The target was a MafI family immunity protein from a viral metagenome.

Target sequence: MKVTNTDLLKNRYKYSIDILEQNIVENHLDEKILLATQKLTPEFCVKYILDLDIEGGGEESYIFDVCYILGFQKHITEKELMDLIST

Starting antibody Fv, numbered sequentially along each chain: VH: EVQLVQSGAEVKKPGSSVKVSCKASGYTIIYDIISWVRQAPGQGLEWMGEIDVFNDETYYAQKFQGRVTITADESTSTAYMELSSLRSEDTAVYYCARKELFERFVFSYWGQGTLVTVSS VL: NFMLTQPHSVSESPGKTVTISCTRSSGNVRVFHVQWYQQRPGSAPTTVIYRAKNRPSGVPDRFSGSIDSSSNSASLTISGLKTEDEADYYCQSLNSEDNGVVFGGGTKLTVL

This is the structural model for those sequences.
Amino acid sequence: MKVTNTDLLKNRYKYSIDILEQNIVENHLDEKILLATQKLTPEFCVKYILDLDIEGGGEESYIFDVCYILGFQKHITEKELMDLIST
Amino acid sequence: EVQLVQSGAEVKKPGSSVKVSCKASGYTIIYDIISWVRQAPGQGLEWMGEIDVFNDETYYAQKFQGRVTITADESTSTAYMELSSLRSEDTAVYYCARKELFERFVFSYWGQGTLVTVSS
Amino acid sequence: NFMLTQPHSVSESPGKTVTISCTRSSGNVRVFHVQWYQQRPGSAPTTVIYRAKNRPSGVPDRFSGSIDSSSNSASLTISGLKTEDEADYYCQSLNSEDNGVVFGGGTKLTVL
């Protein structure tokens, strides 16, 4: 099933994690739009959204930290995200 | 320019309810988070809850769960907060505050406030 | 009980620098970023700092934010104090246990 950023903006909480995973790379799904429109899992957030500046990638600020994700995904806890990072 | 305009001051008796409105000027609130924050006289700010208008979801502070109802009407770009079973300690200025689609941890704009006085 | 702790009041002379602290009782300040709001008497709050150190458009660069991981605190620093800076200042963050919004108790800034 093809899903675009326009589809995400029109359809709240519509797409399953499996469908989002099939489309995020292929259709360049935007992380902010995903966070704002869809109900995500901690695993999806850690794999595709969370940007830990652990490699010193040259950017002084990054937007997709734990706090940012928790502001959108109220069903996710800090512990759930941090437990996935530590493993 | 974004403005949030709230309904006027109210005087209420204990045991009654109050419903405060918050109208967005010049845009639709469909993508906003609208929070409600109150401030008792001489006291600090207290978050009551919020509505995610796009996703049609509400979140309430534990203290207010069961007494507060937050709603929105997209067609009029207006959010509402209703507080029931009023007591004298509910006397406060009630603010609506906006979080934008992509800035969900900060209140970018605030309404002017609505004084609700609860007295017998 | 989760708290954001601020001093009750601070004062300083015009032209000087003041720092207002905000200490988290739990949860890492690097994870749960602190916002700062200014409230002048009779007015609604306005944002002066978000995500610990960022200024909204229109906020003077004499307002700055920082964090201190060792004390689990955030700070608002106002340099070149002006009499118009006299206000109440609130920090705000998320409760680490339930992601609810929490404000600090507020700090009254007096510019003498």

All structures and effects on binding described here were computed, and none was tested by experiment.

The variant with the heavy-chain mutations H:D56W and H:R104A probably bound less strongly than the starting design, which remained the baseline. In CDR-H3, H:R104 had rested against target G71 and F72 (target residues carry no prefix), whereas H:D56 in CDR-H2 had only grazed R12. Alanine would remove the long side chain behind that packing, but the variant had no reliable modeled pose, so neither mutation could be assigned the loss.

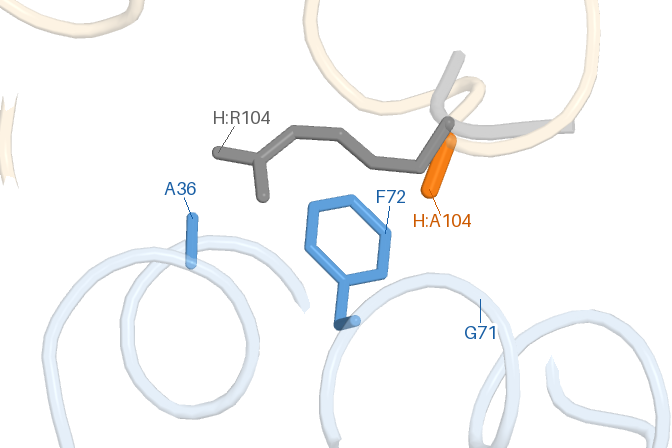
H:R104A is shown near target A36, G71 and F72, with the old side chain in gray, the new one in orange and target residues in blue. Dashes in these pictures mark polar contacts in a single prediction; only those that persist from model to model count as bonds in the text.

With H:F105R and the light-chain mutation L:R51Y, binding was predicted to be comparable, and the baseline stood. In CDR-H3, arginine kept the phenylalanine's contact with Y68, reached C67 and hydrogen-bonded to the S61 backbone. In CDR-L2, L:R51 gave up a salt bridge to D65 and hydrogen bonds to the backbone of Y62 and I63, leaving a tyrosine against G57. Gains on one chain may have offset losses on the other.

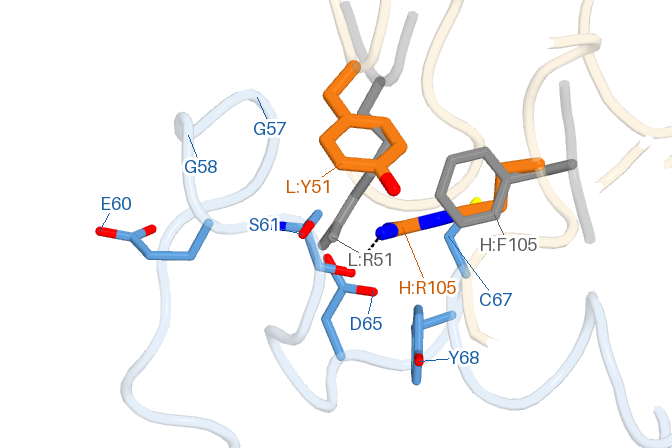
L:R51Y and H:F105R are shown with target G57, S61, D65, C67 and Y68.

For H:L101F, H:R104K, L:F32V and L:R51P together, predicted binding was lower, and none was kept. The original residues had covered a wide surface: H:L101 on A36, H:R104 on G71 and F72, L:F32 on L70 and E78, and L:R51 around D65. The variant could not be placed with confidence. Proline cannot supply arginine's polar contacts and might have distorted CDR-L2, but the cause was unresolved.

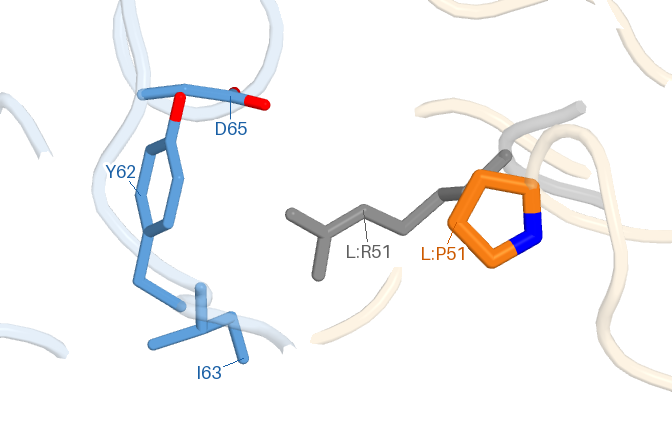
L:R51P is shown near target Y62, I63 and D65, with the variant laid onto the baseline pose.

Modeled together, H:F54L, H:N55F, H:F102W and L:V31Y appeared to leave binding unaffected and were not adopted. In CDR-H2, H:F54 had nestled among L9, N11, R12 and T37; in the shifted pose, leucine merely brushed L9. H:F55 lay against R12 and T37, perhaps compensating, and H:E57 left Y13 for a salt bridge with R12. H:W102 exchanged I33 for A36 while keeping K32 and its backbone hydrogen bond to Y68. L:Y31 extended from V66 to E78.

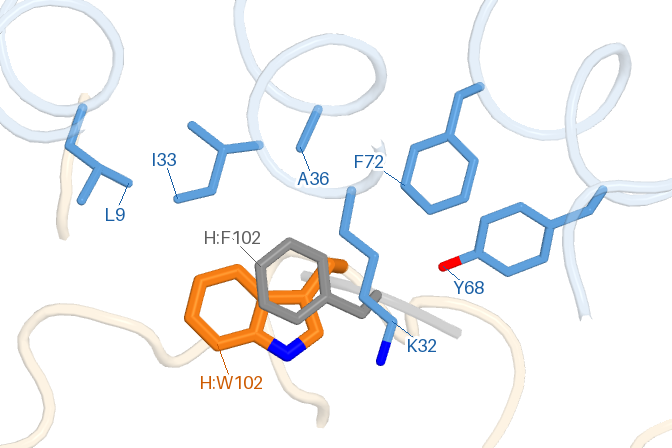
H:F102W is shown with target K32, I33, A36, Y68 and F72.

On the prediction for L:H33R with L:N99L, binding was weaker, so the baseline stayed. L:H33 in CDR-L1 had hydrogen-bonded to D65 and touched C67, while L:N99 in CDR-L3 had bonded to the I76 backbone. Leucine has no side-chain group for such a bond, and arginine needs more room than histidine. Without a dependable pose, either explanation was possible.

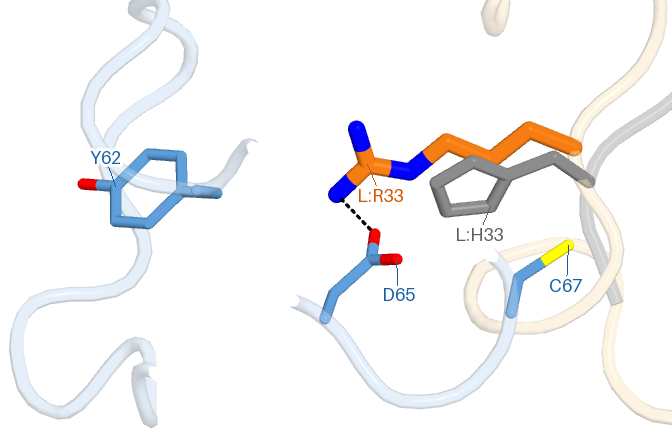
L:H33R is shown beside target Y62, D65 and C67.

The H:N55H and L:V31F variant was predicted to bind about as strongly as the baseline and was set aside. Histidine kept Y13, added R12 and T37, and moved the asparagine's hydrogen bond from the A36 backbone to that of T37. In CDR-L1, phenylalanine reached beyond V66 to E78 and M82. However, L:R51 lost its bonds to Y62 and D65, and H:R104 ceded G71 to H:F105, which may have canceled any benefit.

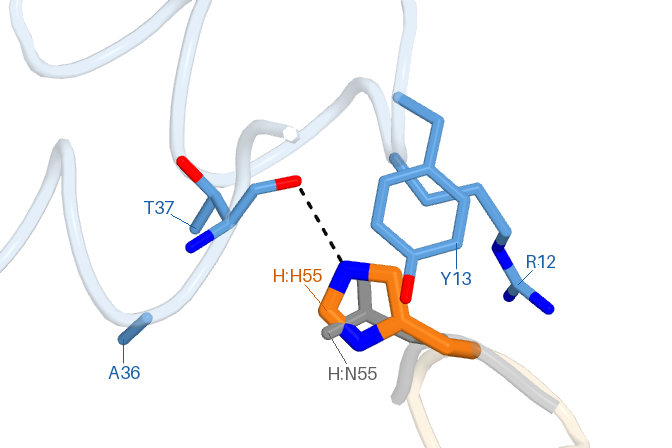
H:N55H is shown with target R12, Y13, A36 and T37.

When L:H33R was made alone, binding was expected to be comparable, and the baseline was unchanged. The arginine formed a salt bridge with D65 in place of histidine's hydrogen bond and C67 contact, while L:R51 lost its hold on D65 and Y62. One arginine seemed simply to displace the other at the same carboxylate. This pointed to L:N99L, or the pairing, as the source of the earlier loss.

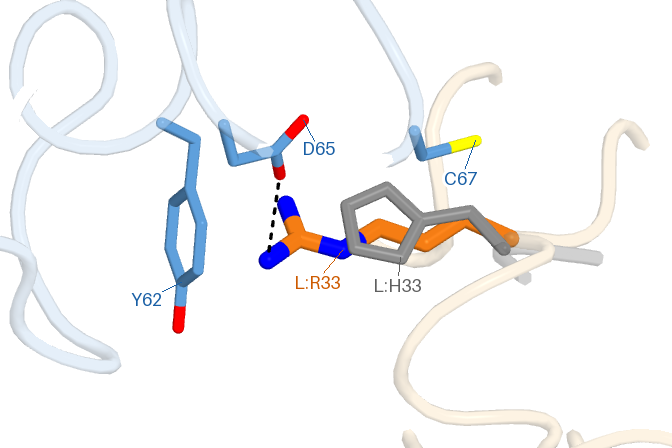
The single mutation L:H33R is shown with target Y62, D65 and C67.

For H:L101F, predicted binding was higher, and this variant became the baseline. Leucine at this CDR-H3 position had touched A36; phenylalanine covered both A36 and T37, and neighboring H:F102 also settled against A36. The broader ring probably filled the space by the target's small alanine more completely. The same mutation had been part of an unfavorable combination earlier, showing how a useful change can be masked.

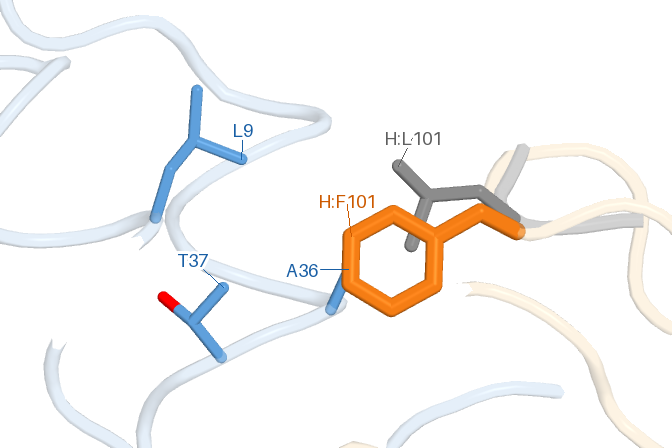
H:L101F is shown with target L9, A36 and T37.

Modeling H:N55F with H:E57F suggested impaired binding, and both were dropped. These CDR-H2 positions had lain against Y13 and supplied hydrogen bonds to R12, Y13 and A36. Afterward, H:F55 touched only T37 and H:F57 found no stable partner. H:F101 also lost T37, H:F54 lost N11 and H:Y59 lost K74. Nonpolar rings seemed a poor exchange for polar contacts on this patch.

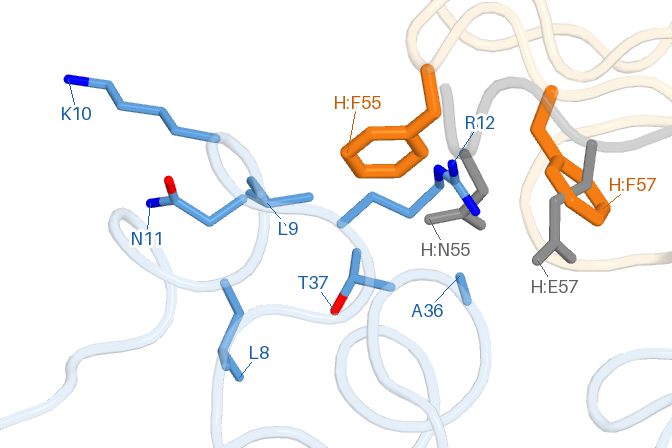
H:N55F and H:E57F are shown near target L9, N11, R12, A36 and T37.

According to the prediction, L:F32L made binding no different, so phenylalanine stayed. The smaller leucine in CDR-L1 retained E78 but no longer reached L70, and heavy-chain contacts around L9, N11 and R12 rearranged. The ring's contact with L70 was apparently dispensable in this pose.

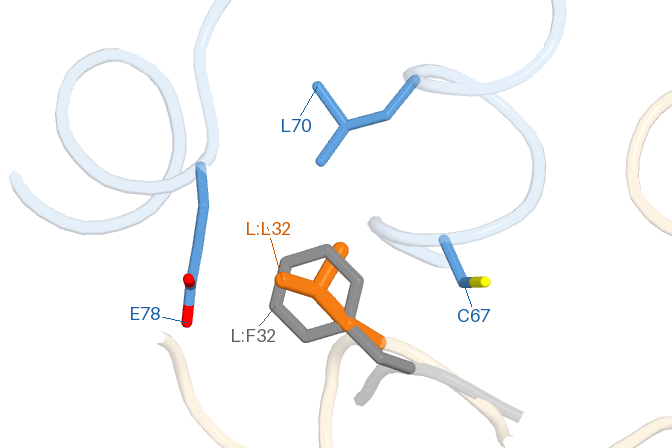
L:F32L is shown with target C67, L70 and E78.

The L:L94I and L:N99H variant was computed to bind about as strongly as the baseline, which it did not replace. Both mutations lay in CDR-L3. Isoleucine lost what had been only a glancing contact with C67. Histidine traded the asparagine's hydrogen bonds to K74 and I76 for one to the L70 backbone, plus packing against L70 and K74, plausibly an even exchange.

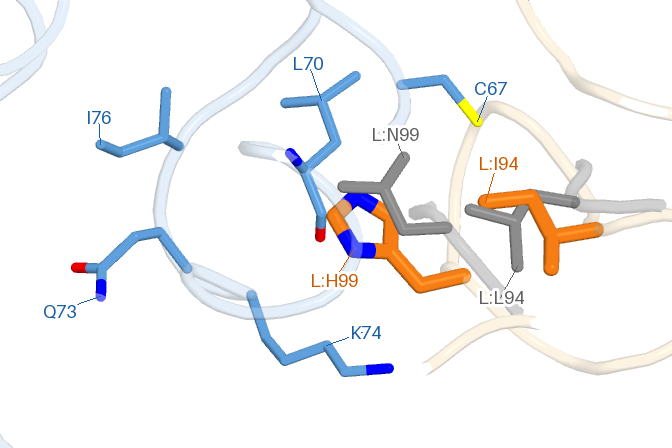
L:N99H and L:L94I are shown with target C67, L70, K74 and I76.

With L:V31Y and L:N99H, binding was predicted to be better, and both entered the baseline. Where valine had touched only V66, tyrosine lay in a hydrophobic patch formed by L52, V66, M82 and I85, and its backbone hydrogen-bonded to the backbone of V66 and C67. L:H99 leaned on K74 without the asparagine's hydrogen bonds. The pose shifted: H:E57 and H:Y59 made polar contacts with K74, H:F101 gained F72, and H:F54 left L9 and N11. Filling the patch was a plausible cause, but L:V31Y was never tested alone and had brought no net gain in an earlier combination.

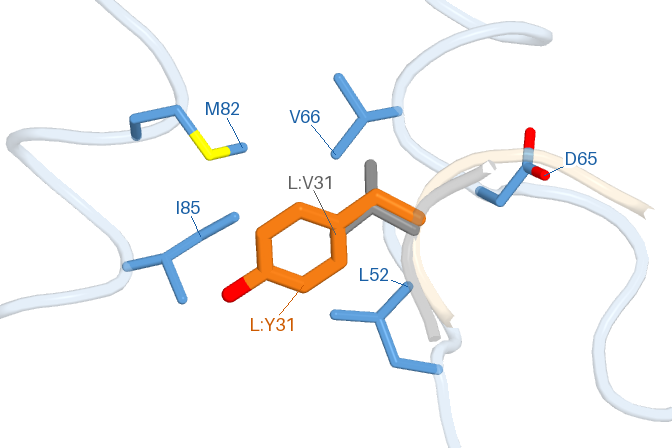
L:V31Y is shown with target L52, V66, M82 and I85, with the old binder laid onto the new pose.

For L:Y31A, L:F32R, L:R51E and L:L94T, predicted binding was far lower, and the baseline was retained. Alanine vacated the hydrophobic patch and lost the backbone pairing. Both L:F32 and L:L94 had touched C67; arginine moved to I63 and Y68, and threonine made no lasting contact. L:E51 lost the arginine's contacts with E59 and I63, perhaps repelled by this acidic target loop. The binder shifted, giving up its recent heavy-chain gains at K74 and F72.

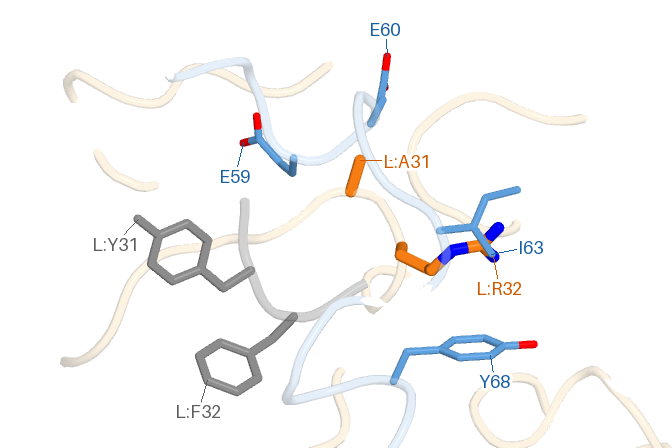
L:Y31A and L:F32R are shown near target E59, E60, I63 and Y68, with the old binder laid onto the new pose.

In the model, H:R104S, L:Y31W, L:F32I and L:Y50F appeared to impair binding severely, and none was carried forward. Tryptophan still met L52, V66 and M82 but lacked tyrosine's I85 contact and backbone pairing. L:I32 sat at E78 instead of C67. H:S104 still touched F72, and framework position L:50 had no steady contact before or after. The pose moved, again breaking the bonds from H:E57 and H:Y59 to K74. The bulkier ring may have unseated CDR-L1, although the other mutations could have contributed.

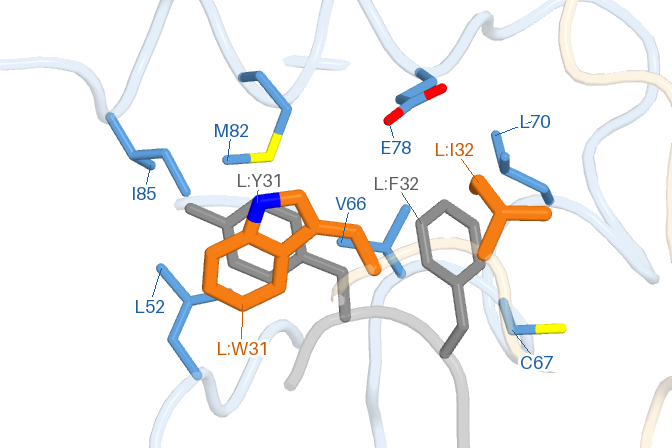
L:Y31W and L:F32I are shown with target L52, V66, C67, E78, M82 and I85.

On the prediction for H:N55F, H:E57D, L:H33S and L:K53T, binding was much weaker, and the variant was discarded. L:H33 had packed against and hydrogen-bonded to Y62, I63 and D65, whereas serine scarcely reached C67. L:K53 in CDR-L2 had engaged I54, G58 and S61, all of which threonine lost. In the altered pose, H:D57 paired with R12 instead of K74, and H:F55 met R12 and T37. These contacts apparently could not make up for the shorter light-chain side chains releasing the target loop.

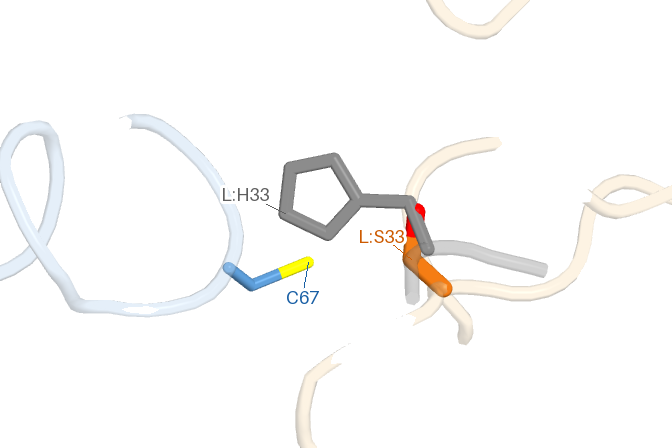
L:H33S is shown near target C67, with the old binder laid onto the new pose.

The variant with H:F102W, L:F32Y, L:H33S and L:H99N was predicted to bind less strongly, so the baseline held. Serine kept Y62 packing and a backbone hydrogen bond to D65 but lost the rest of the histidine's network. H:W102 lacked the F72 contact, L:N99 only skimmed K74, and the H:E57 salt bridge disappeared. L:Y32 kept C67 and added a hydrogen bond to E78. Shared with the preceding variant, L:H33S was a reasonable but unproven suspect.

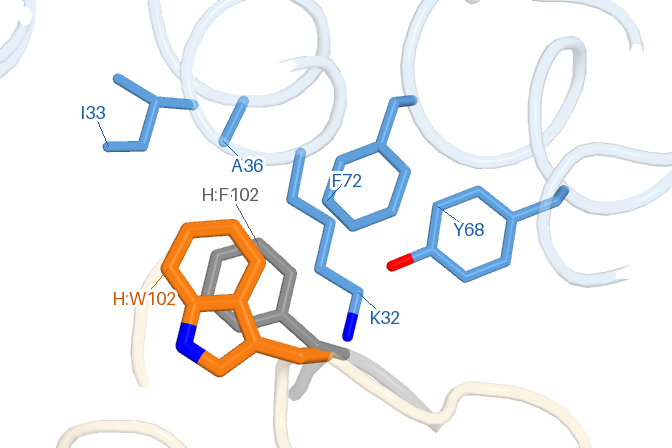
H:F102W is shown beside target K32, I33, A36, Y68 and F72.

When L:R51M and L:A52K were made, binding was expected to be comparable, and neither was kept. Methionine lost the hydrogen bond to the E59 backbone but lay against Y62 and I63, bonding to S61 through its own backbone. Lysine exchanged alanine's Y62 contact for a hydrogen bond to the G58 backbone. L:N54 gained S61 while L:R30 let go of L52 and Y62, so contacts seemed merely to be redistributed along the target loop.

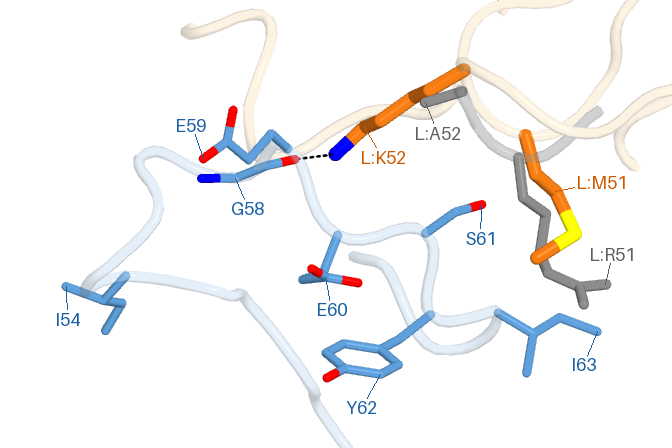
L:R51M and L:A52K are shown with target G58, E59, S61, Y62 and I63.

For H:D52E, H:F102W, L:F32Y and L:L94Y, predicted binding was higher, and all entered the baseline. In CDR-H2, aspartate had lacked a steady partner, whereas glutamate, one methylene longer, formed a salt bridge with K74. L:Y32 moved from C67 to V66 and E78, hydrogen-bonding to the latter, while L:Y94 maintained the leucine's contact with C67. H:W102 preserved the contacts with K32, A36, Y68 and F72, and H:R104 gained a bond to the G71 backbone. No mutation could be credited alone, and H:F102W and L:F32Y had both appeared in an unfavorable variant, so context probably mattered.

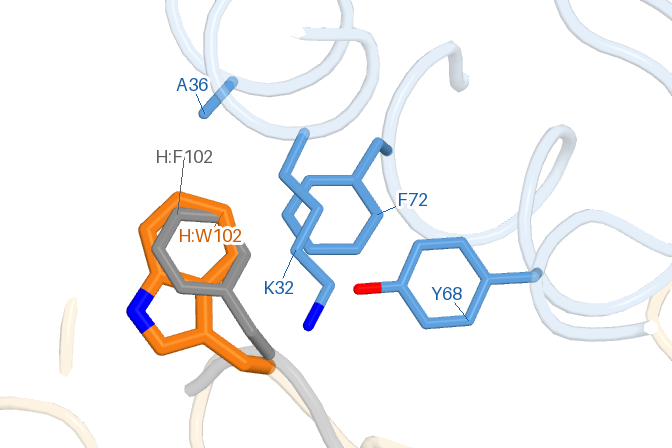
H:F102W is shown with target K32, A36, Y68 and F72.

This variant was the best overall, carrying H:D52E, H:L101F, H:F102W, L:V31Y, L:F32Y, L:L94Y and L:N99H. Its predicted binding was far better than that of the starting design, although confidence in the modeled interface was only moderate.

Final sequence: VH: EVQLVQSGAEVKKPGSSVKVSCKASGYTIIYDIISWVRQAPGQGLEWMGEIEVFNDETYYAQKFQGRVTITADESTSTAYMELSSLRSEDTAVYYCARKEFWERFVFSYWGQGTLVTVSS VL: NFMLTQPHSVSESPGKTVTISCTRSSGNVRYYHVQWYQQRPGSAPTTVIYRAKNRPSGVPDRFSGSIDSSSNSASLTISGLKTEDEADYYCQSYNSEDHGVVFGGGTKLTVL

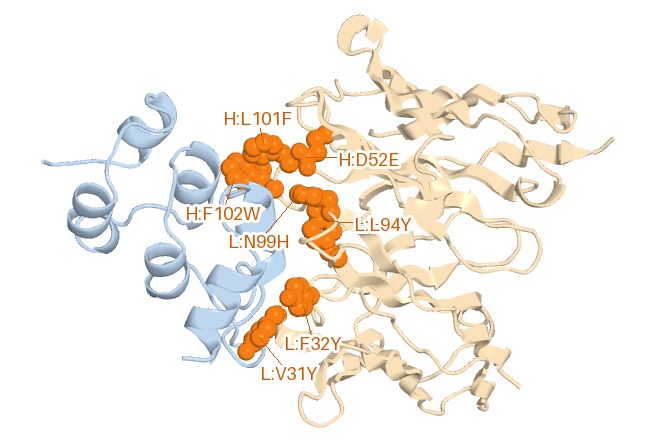
The whole final complex is shown with the target in pale blue, the binder in pale orange and side chains that differ from the start as orange spheres.

Overall, the predictions favored aromatic side chains on two target surfaces. Around A36 and F72, these were H:F101, the only gain traced to a single mutation, and phenylalanine or tryptophan at H:102, supported by H:R104 at G71 and F72 and by H:F105 at C67 and Y68. On the patch formed by L52, V66, M82 and I85, they favored L:Y31 with its backbone paired to V66, accompanied by L:Y32 at E78 and L:Y94 at C67.

Elsewhere they favored polar side chains with enough reach. L:H33 held Y62, I63 and D65, while the basic L:R30, L:R51 and L:K53 lined the acidic loop leading up to them, and H:E52 and H:Y59 engaged K74. Positive charge at L:51 did not seem essential, since variants with tyrosine or methionine there held level, and L:99 accepted asparagine or histidine.

The predictions disfavored variants that shortened H:R104, L:H33 or L:K53, or that placed alanine or tryptophan at L:31, glutamate or proline at L:51, leucine at L:99, or phenylalanine at both H:55 and H:57. Each of these warnings came from combined mutations, so the individual costs remained uncertain.